# Changing a minibinder against BH2909 protein

A tryptophan on one helix of BH2909 protein, the target, presents its broad aromatic ring to a 94-residue minibinder. The binder meets this site with a set of strands and one helix. All structures and outcomes here come from computational prediction, and none has been tested experimentally.

Target sequence: MNKEMLSKRIGQRLKRIRSDRGMTLDQLAKKTGVSKPMLGQIERGESNPTVSTLWKIATGLHVSFTAFIEDEKPNVTVIKRDQVLPIIDGCDFQVFPLFPRSKDKPFEIFSVKLEAGTDHTSEGHAQGVHEFVIVEKGTLNVKIGDEVYVLERGDGIHFPADQVHHYINGSSSEACVFTNIISYEWTGL

Starting binder: MEELVQELVLRFRSYGAYAYLKELEGGIEAWVIKLINKKGDDVTIFIYYDEEEDEIAVIIEKQTEEGLDVELLIFPASTSTEEIYEKIEEVINR

The predicted pose of the binder on its target:
């Protein structure tokens, strides 16, 4: 998207929101702290607003900041793993959230890196929570109670996660990477 | 900015916080922190450094039962992480 097309899109979206709410440019200026001439130029696509200006507008209107920026059409989400900060960042154990839980997604998906020789204990989740693990690199042992399940690359396991379980990388030299899917609404189907 | 966001994620760990760098249309990049507040509301926080003003801008989007609540916080770039954290925590739990 070039800057000229983005400016026109922003302007069209701003005008649509303002019109849907029955607001004048004067009322919008008062609510946002952005001058009336500037708002008029933005709506006509004649000005490319700064991020700071867009934030003032989004705040004053109580609309999502991305309502002005992103394409309306895509229901497609791309996550670039190298742009995700880990929620757990230990030297032996890193957890990267790829697809987080929300009201409409009663599950979440993590990428997990477990260094050689690491035994990580996970406390049980709430009743009804289930986990799926798929090994992407290396070997993973999953210990549940007294049982140990050995997974190679490409292997997967599903288990009720309301019990203590261990992720174990028994390798002396290689990291293990696995995908971890946590489902919060398991119906037992 | 990455260091500030990493520290905030650590401090908001009990809220289930996680963060990623989001590339928006038009070449705009902003750090995004997602969490759930004490009332169970989904919260999205955008953090952007305004080079021209030497300021840190923080937009807090809280999805409540009554609709989306949006608040903008502006901090001088020299503001400590502790101060930014405390103000964000106050706002997300209103």
């Amino acid at each position: 998207m070039n800057k000229e097309m983005l400016s026109k899109r922003i302007g069209q979206r701003l005008k649509r929101i303002r019109s849907d709410r029955g607001m004048t440019l004067d009322q919008l200026a008062k609510k946002t702290g952005v001058s009336k001439p500037m708002l008029g130029q933005i709506e006509r696509g004649e000005s490319n607003p700064t991020v700071s200006t867009l934030w003032k507008i989004a705040t004053g209107l109580h609309v999502s900041f991305t309502a002005f920026i992103e394409d309306e059409k895509p229901n497609v989400t791309v996550i670039k793993r190298d742009q995700v900060l880990p929620i757990i960042d230990g030297c032996d154990f890193q957890v990267f959230p790829l697809f987080p839980r929300s009201k409409d997604k009663p599950f979440e998906i993590f990428s997990v890196k477990l260094e050689a020789g690491t035994d990580h204990t996970s406390e049980g989740h709430a009743q009804g929570v289930h986990e799926f693990v798929i090994v992407e690199k290396g070997t993973l042992n999953v210990k549940i109670g007294d049982e140990v399940y050995v997974l190679e690359r490409g292997d997967g396991i599903h288990f009720p996660a309301d019990q203590v379980h261990h992720y174990i990388n028994g390798s002396s030299s290689e990291a293990c990477v696995f995908t971890n899917i946590i489902s919060y609404e398991w119906t037992g189907l | 900015m990455e260091e500030l966001v990493q520290e905030l994620v650590l401090r908001f760990r009990s809220y289930g916080a996680y963060a990623y760098l989001k590339e928006l249309e038009g070449g705009i990049e902003a750090w995004v922190i997602k969490l759930i507040n004490k009332k169970g509301d989904d919260v999205t926080i955008f953090i952007y450094y305004d080079e021209e003003e030497d300021e840190i801008a923080v937009i807090i989007e809280k999805q409540t039962e009554e609709g989306l609540d949006v608040e903008l916080l502006i901090f001088p770039a020299s503001t400590s992480t502790e101060e930014i954290y405390e103000k964000i925590e106050e706002v997300i739990n209103r």

Every change is made in the binder and judged against the working design, the best so far, which begins as the starting binder.

## Design 1: leucine in place of Glu2, alanine in place of Val5

Both original residues sit on the binder's first helix, against the target's Leu85. The predicted effect on binding is neutral, and neither change is kept. Both replacements only graze Leu85, while the binder's Arg13 gains a hydrogen bond to the target's Ile87 backbone. The original contacts may matter little, or their loss may be offset.

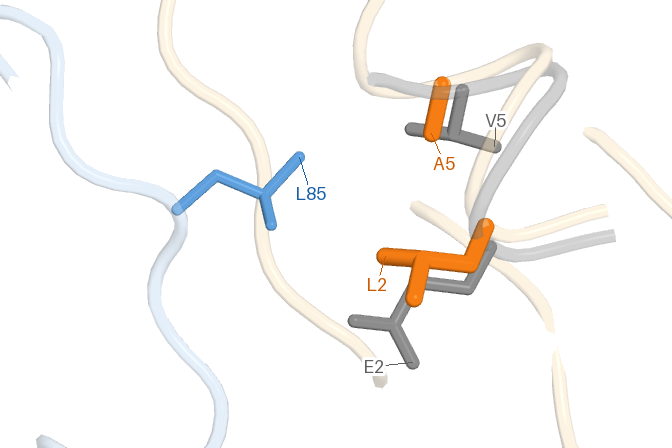
Leucine and alanine in place of Glu2 and Val5 near the target's Leu85, with old side chains gray, new ones orange and target residues blue. The close-ups each come from a single predicted structure, whose polar contacts are dashed; the text counts only contacts that most of the models share.

## Design 2: arginine in place of Lys22, glutamine in place of Leu72

Lys22, on strand 1, forms a salt bridge with the target's Glu70. Leu72, on strand 5, rests on the target's Trp55 and Thr59. Against the working design, the prediction is worse, so both changes are dropped. No reliable binding pose emerges. Since arginine preserves the charge, polar glutamine in a hydrophobic contact is the likelier culprit, though neither is tested alone.

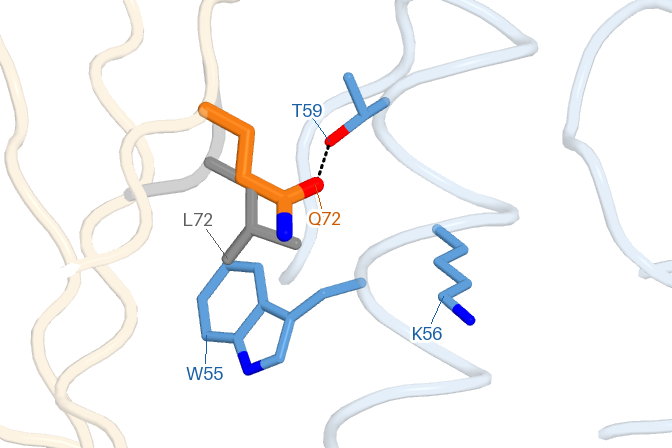
Glutamine in place of Leu72, with the target's Trp55, Lys56 and Thr59.

## Design 3: alanine in place of Trp31, lysine in place of Tyr48

Trp31, on strand 2, touches the target's Leu85, and Tyr48, on strand 3, covers the target's Val51 and Trp55. In predicted binding, this variant underperforms the working design and is set aside. Its placement is too uncertain to reveal contacts. Losing either aromatic ring could remove useful packing.

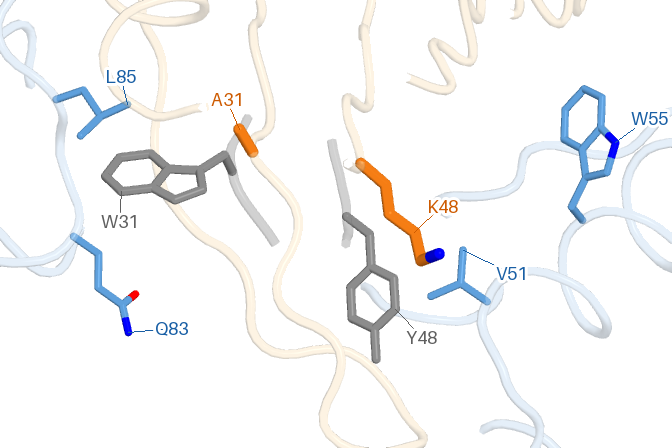
Alanine and lysine in place of Trp31 and Tyr48, with the target's Val51, Trp55 and Leu85.

## Design 4: tyrosine in place of Glu61, glutamate in place of Gln63

On strand 4, Glu61 hydrogen-bonds to the target's Ser64 and the backbone of its Phe65, while Gln63 just brushes the target's Lys103. The pair is computed to reduce affinity greatly and is discarded. There is no trustworthy pose to explain why. Tyrosine may be too bulky here, but the relocated negative charge could also contribute.

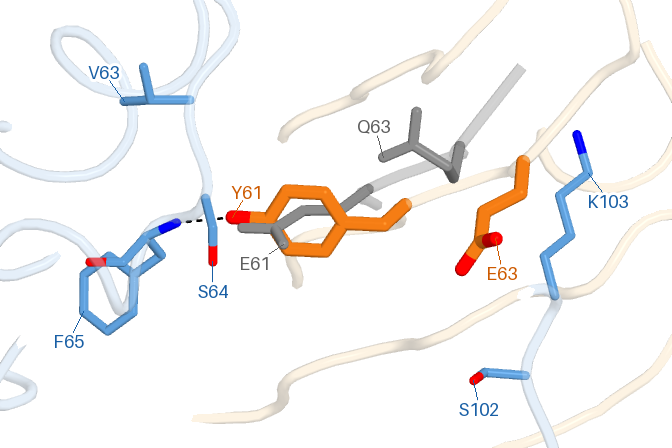
Tyrosine and glutamate in place of Glu61 and Gln63, with the target's Ser64, Phe65 and Lys103.

## Design 5: leucine in place of Ile59

Ile59, on strand 4, lies against the target's Trp55 and Phe65. Following this change, the binder is expected to bind more tightly, and it becomes the working design. Leucine touches the same two rings. The binder's Val70 gains contact with the target's Ala58, while the binder's Ile28 loses the target's Val51. Leucine matches isoleucine in size but branches farther from the backbone, which probably fits these rings better.

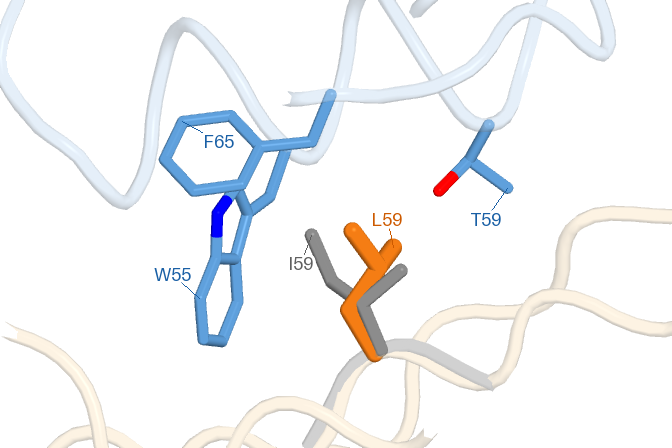
Leucine in place of Ile59, with the target's Trp55, Thr59 and Phe65.

## Design 6: leucine in place of Ala57

Ala57, also on strand 4, offers a methyl group to the target's Trp55. The predicted effect is stronger binding, and the change is carried forward. Leucine reaches the target's Ser52 as well as Trp55, and the binder's Ile28 regains the target's Val51. The longer hydrophobic side chain plausibly fills space that alanine leaves empty.

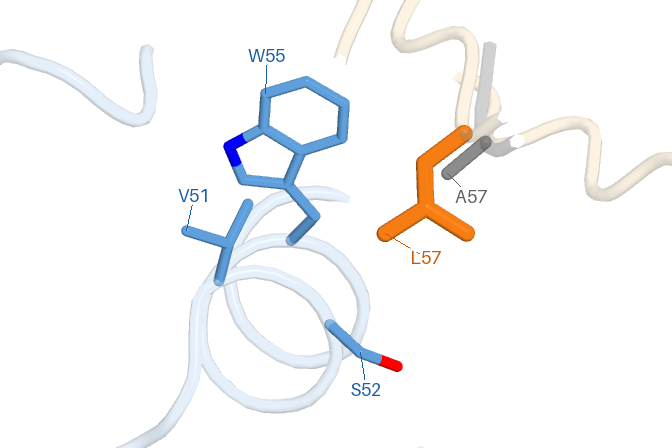
Leucine in place of Ala57, with the target's Val51, Ser52 and Trp55.

## Design 7: phenylalanine in place of Leu72

Leu72 now contacts the target's Trp55, Lys56 and Thr59. The computed verdict on binding is neutral, so leucine stays. Phenylalanine retains those neighbors and adds the target's Ser52. There seems to be room for a ring, but leucine may already supply the useful hydrophobic cover.

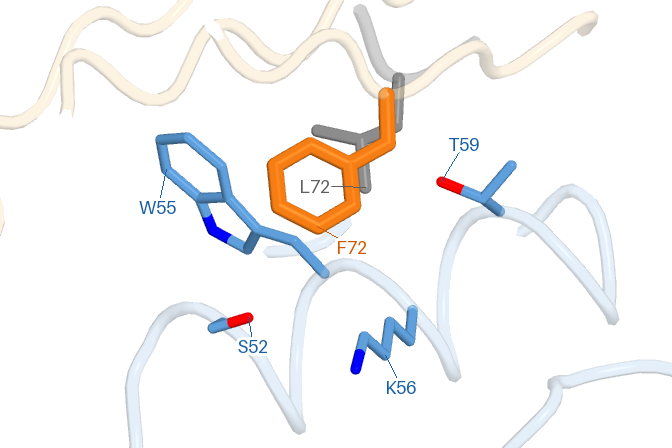
Phenylalanine in place of Leu72, with the target's Ser52, Trp55, Lys56 and Thr59.

## Design 8: tyrosine in place of Phe46

Phe46, on strand 3, meets the target's Trp55, Phe65 and Thr66. Set beside the working design, this one is predicted to be about equivalent and is not adopted. Tyrosine keeps both aromatic partners and loses Thr66, suggesting that the ring common to both side chains does most of the work.

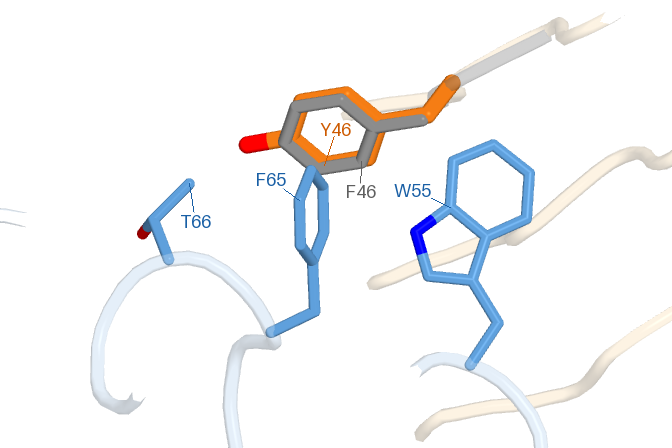
Tyrosine in place of Phe46, with the target's Trp55, Phe65 and Thr66.

## Design 9: phenylalanine in place of Leu24, tyrosine in place of Phe46

Leu24, on strand 1, touches only the target's Phe65 at this stage, and Phe46 meets the target's Trp55, Phe65 and Thr66. This variant outperforms the working design in modelled binding, and both changes are kept.

The binder's Phe24 spreads across the target's Phe65, Thr66 and Ile69, while its Tyr46 again gives up Thr66. Because tyrosine alone is neutral, the gain probably comes from the wider reach of Phe24. Whether that gain also needs Tyr46 is untested.

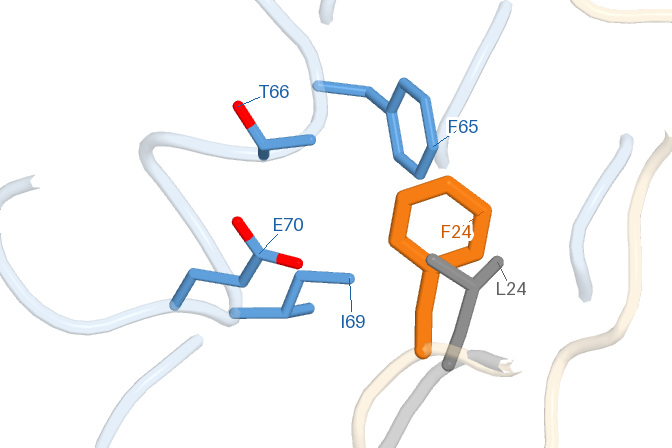
Phenylalanine in place of Leu24, with the target's Phe65, Thr66 and Ile69.

## Design 10: phenylalanine in place of Leu72

In the updated working design, Leu72 still lies against the target's Trp55, Lys56 and Thr59. The change is predicted to be affinity-neutral and is left out. The ring again adds the target's Ser52. Elsewhere, the binder's Asp41 gains a salt bridge to the target's Lys103, and the binder's Val70 loses the target's Val63. New contacts need not add up to a better design.

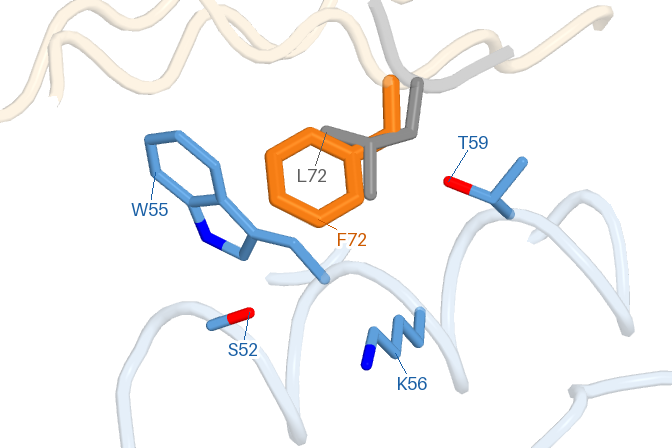
Phenylalanine in place of Leu72, beside the target's Ser52, Trp55, Lys56 and Thr59.

## Design 11: tyrosine in place of Leu59

Leu59 sits against the target's Trp55 and Phe65. With tyrosine there, the binder is expected to bind less tightly, so leucine remains. Tyrosine keeps both rings, reaches the target's Ala58 and Thr59, and hydrogen-bonds to the target backbone at Thr59 and Val63. However, the binder's Val70 loses its backbone hydrogen bond to the target's His62 and its contact with Val63. The larger side chain may make its own contacts by displacing the neighboring strand.

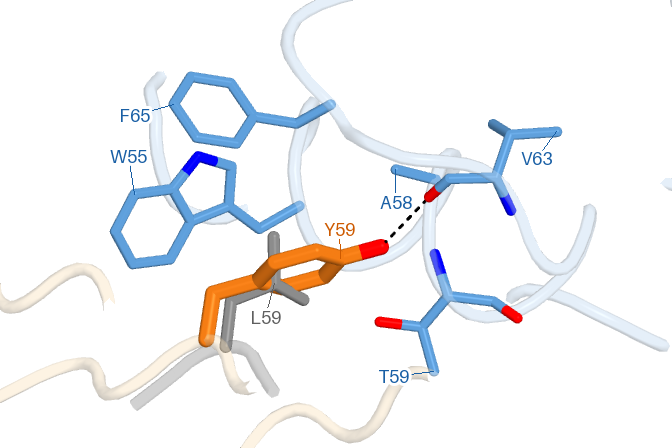
Tyrosine in place of Leu59, with the target's Trp55, Ala58, Thr59, Val63 and Phe65.

## Design 12: methionine in place of Ile36

Ile36, on strand 2, scarcely reaches the target's Lys103. Predicted binding gets neither stronger nor weaker, and isoleucine stays. Methionine lies against the target's Arg101 and Ser102, and the binder's Asp41 again pairs with Lys103. Contacts with this polar stretch may offer little over contacts with water.

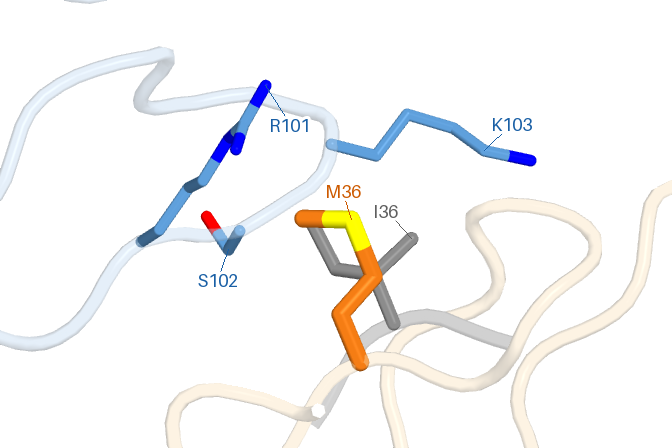
Methionine in place of Ile36, with the target's Arg101, Ser102 and Lys103.

## Design 13: tryptophan in place of Tyr48

Tyr48 covers the target's Val51 and Trp55. The call on predicted binding is neutral, and tyrosine is retained. Tryptophan touches the same pair, so either aromatic side chain seems adequate. This fits the possibility that lysine in design 3 gives up useful ring packing.

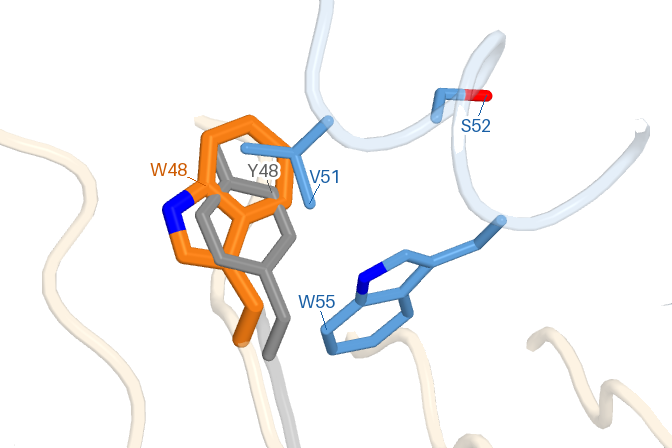
Tryptophan in place of Tyr48, with the target's Val51, Ser52 and Trp55.

## Design 14: phenylalanine in place of Tyr46, isoleucine in place of Val70

Tyr46 touches the target's Trp55 and Phe65. Val70, on strand 5, nestles among the target's Ala58, Thr59, His62 and Val63, with a backbone hydrogen bond to His62. Relative to the working design, the prediction is worse, and neither change is kept.

Phenylalanine preserves the contacts of Tyr46, whereas isoleucine loses Val63 and the hydrogen bond. Crowding by isoleucine's extra carbon is a reasonable guess, although neither change is isolated in this background.

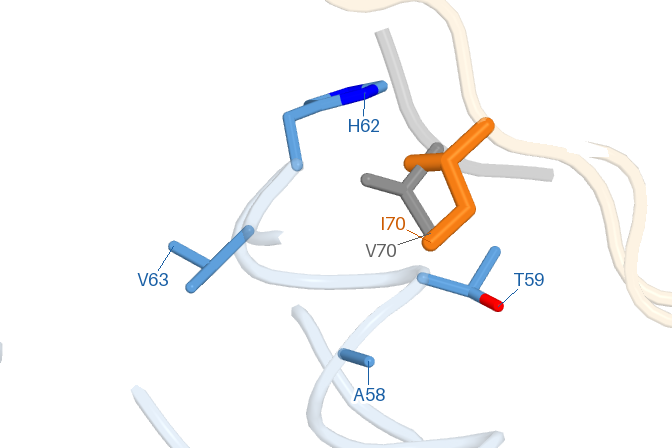
Isoleucine in place of Val70, with the target's Ala58, Thr59, His62 and Val63.

## Design 15: aspartate in place of Glu61

Glu61 rests on the target's Ser64 and hydrogen-bonds to it and to the target's Phe65 backbone. The variant's computed binding parallels that of the working design, which keeps glutamate. The shorter aspartate loses both bonds and only skims Ser64, while the binder's Ala30 gains contact with the target's Trp55. The bonds appear dispensable, so losing them would probably not be enough to explain design 4.

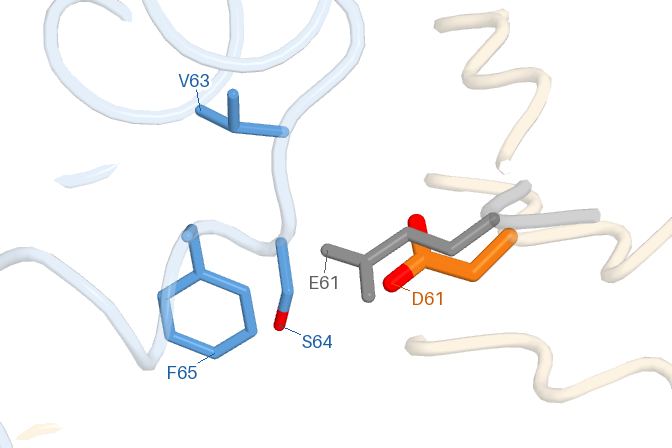
Aspartate in place of Glu61, with the target's Val63, Ser64 and Phe65.

## Design 16: valine in place of Gln6, aspartate in place of Leu59

Gln6, on the first helix, touches the target's Leu85, and Leu59 meets the target's Trp55 and Phe65. Together the changes are predicted to reduce affinity sharply, and both are dropped.

Valine keeps the Leu85 contact, though the binder's Val5 loses it. Aspartate and the binder's Tyr46 both lose Phe65, and the binder's Val70 no longer hydrogen-bonds to the target's His62. Burying a charge against aromatic rings is costly and is the likelier cause, but valine's share is unknown.

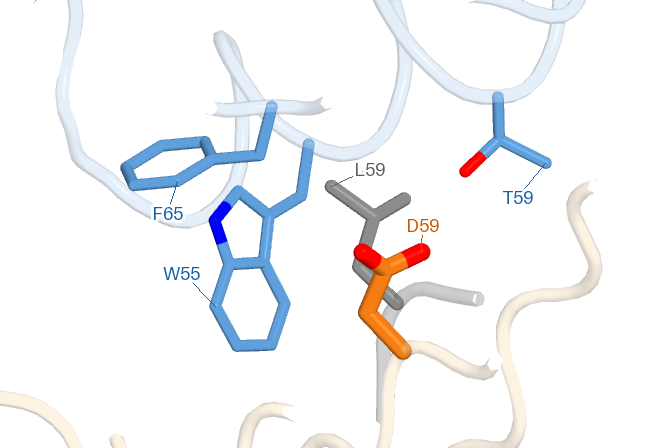
Aspartate in place of Leu59, with the target's Trp55, Thr59 and Phe65.

## The final design

Design 9 is the best overall and is predicted to be far better than the starting binder. It carries phenylalanine in place of Leu24, tyrosine in place of Phe46, and leucine in place of both Ala57 and Ile59.

Final binder: MEELVQELVLRFRSYGAYAYLKEFEGGIEAWVIKLINKKGDDVTIYIYYDEEEDEILVLIEKQTEEGLDVELLIFPASTSTEEIYEKIEEVINR

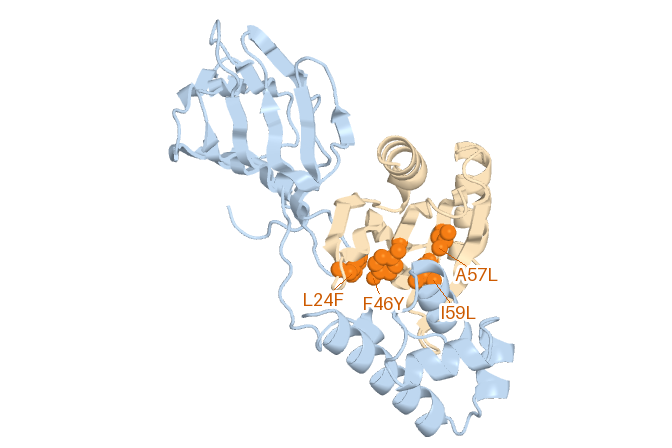
The final complex, with the target pale blue, the binder pale orange and side chains that differ from the start as orange spheres.

## What this target wants from a binder

The predictions favor well-fitted hydrophobic cover over the target's Trp55 and Phe65. On the binder, that means leucines at 57 and 59 and phenylalanine at 24, seen alongside tyrosine at 46. Position 48 accepts tyrosine or tryptophan, and 72 accepts leucine or phenylalanine, with no predicted reward for the larger choice.

Beside this patch, the predictions favor the binder's Val70, whose backbone bond to the target's His62 disappears in several poorer designs, and accept either acidic residue at binder position 61. The final model also retains backbone bonds from the binder's Ala19 and Leu21 to the target's Leu85 and Gln83, and a salt bridge from the binder's Lys22 to the target's Glu70, though none is tested alone.

The clearest change to avoid is tyrosine at binder position 59. Paired changes also argue, less directly, against charge at 48 or 59, a polar side chain at 72, and extra bulk at 61 or 70. Overall, the predictions favor a close fit around the target's two aromatic rings over simply touching more residues.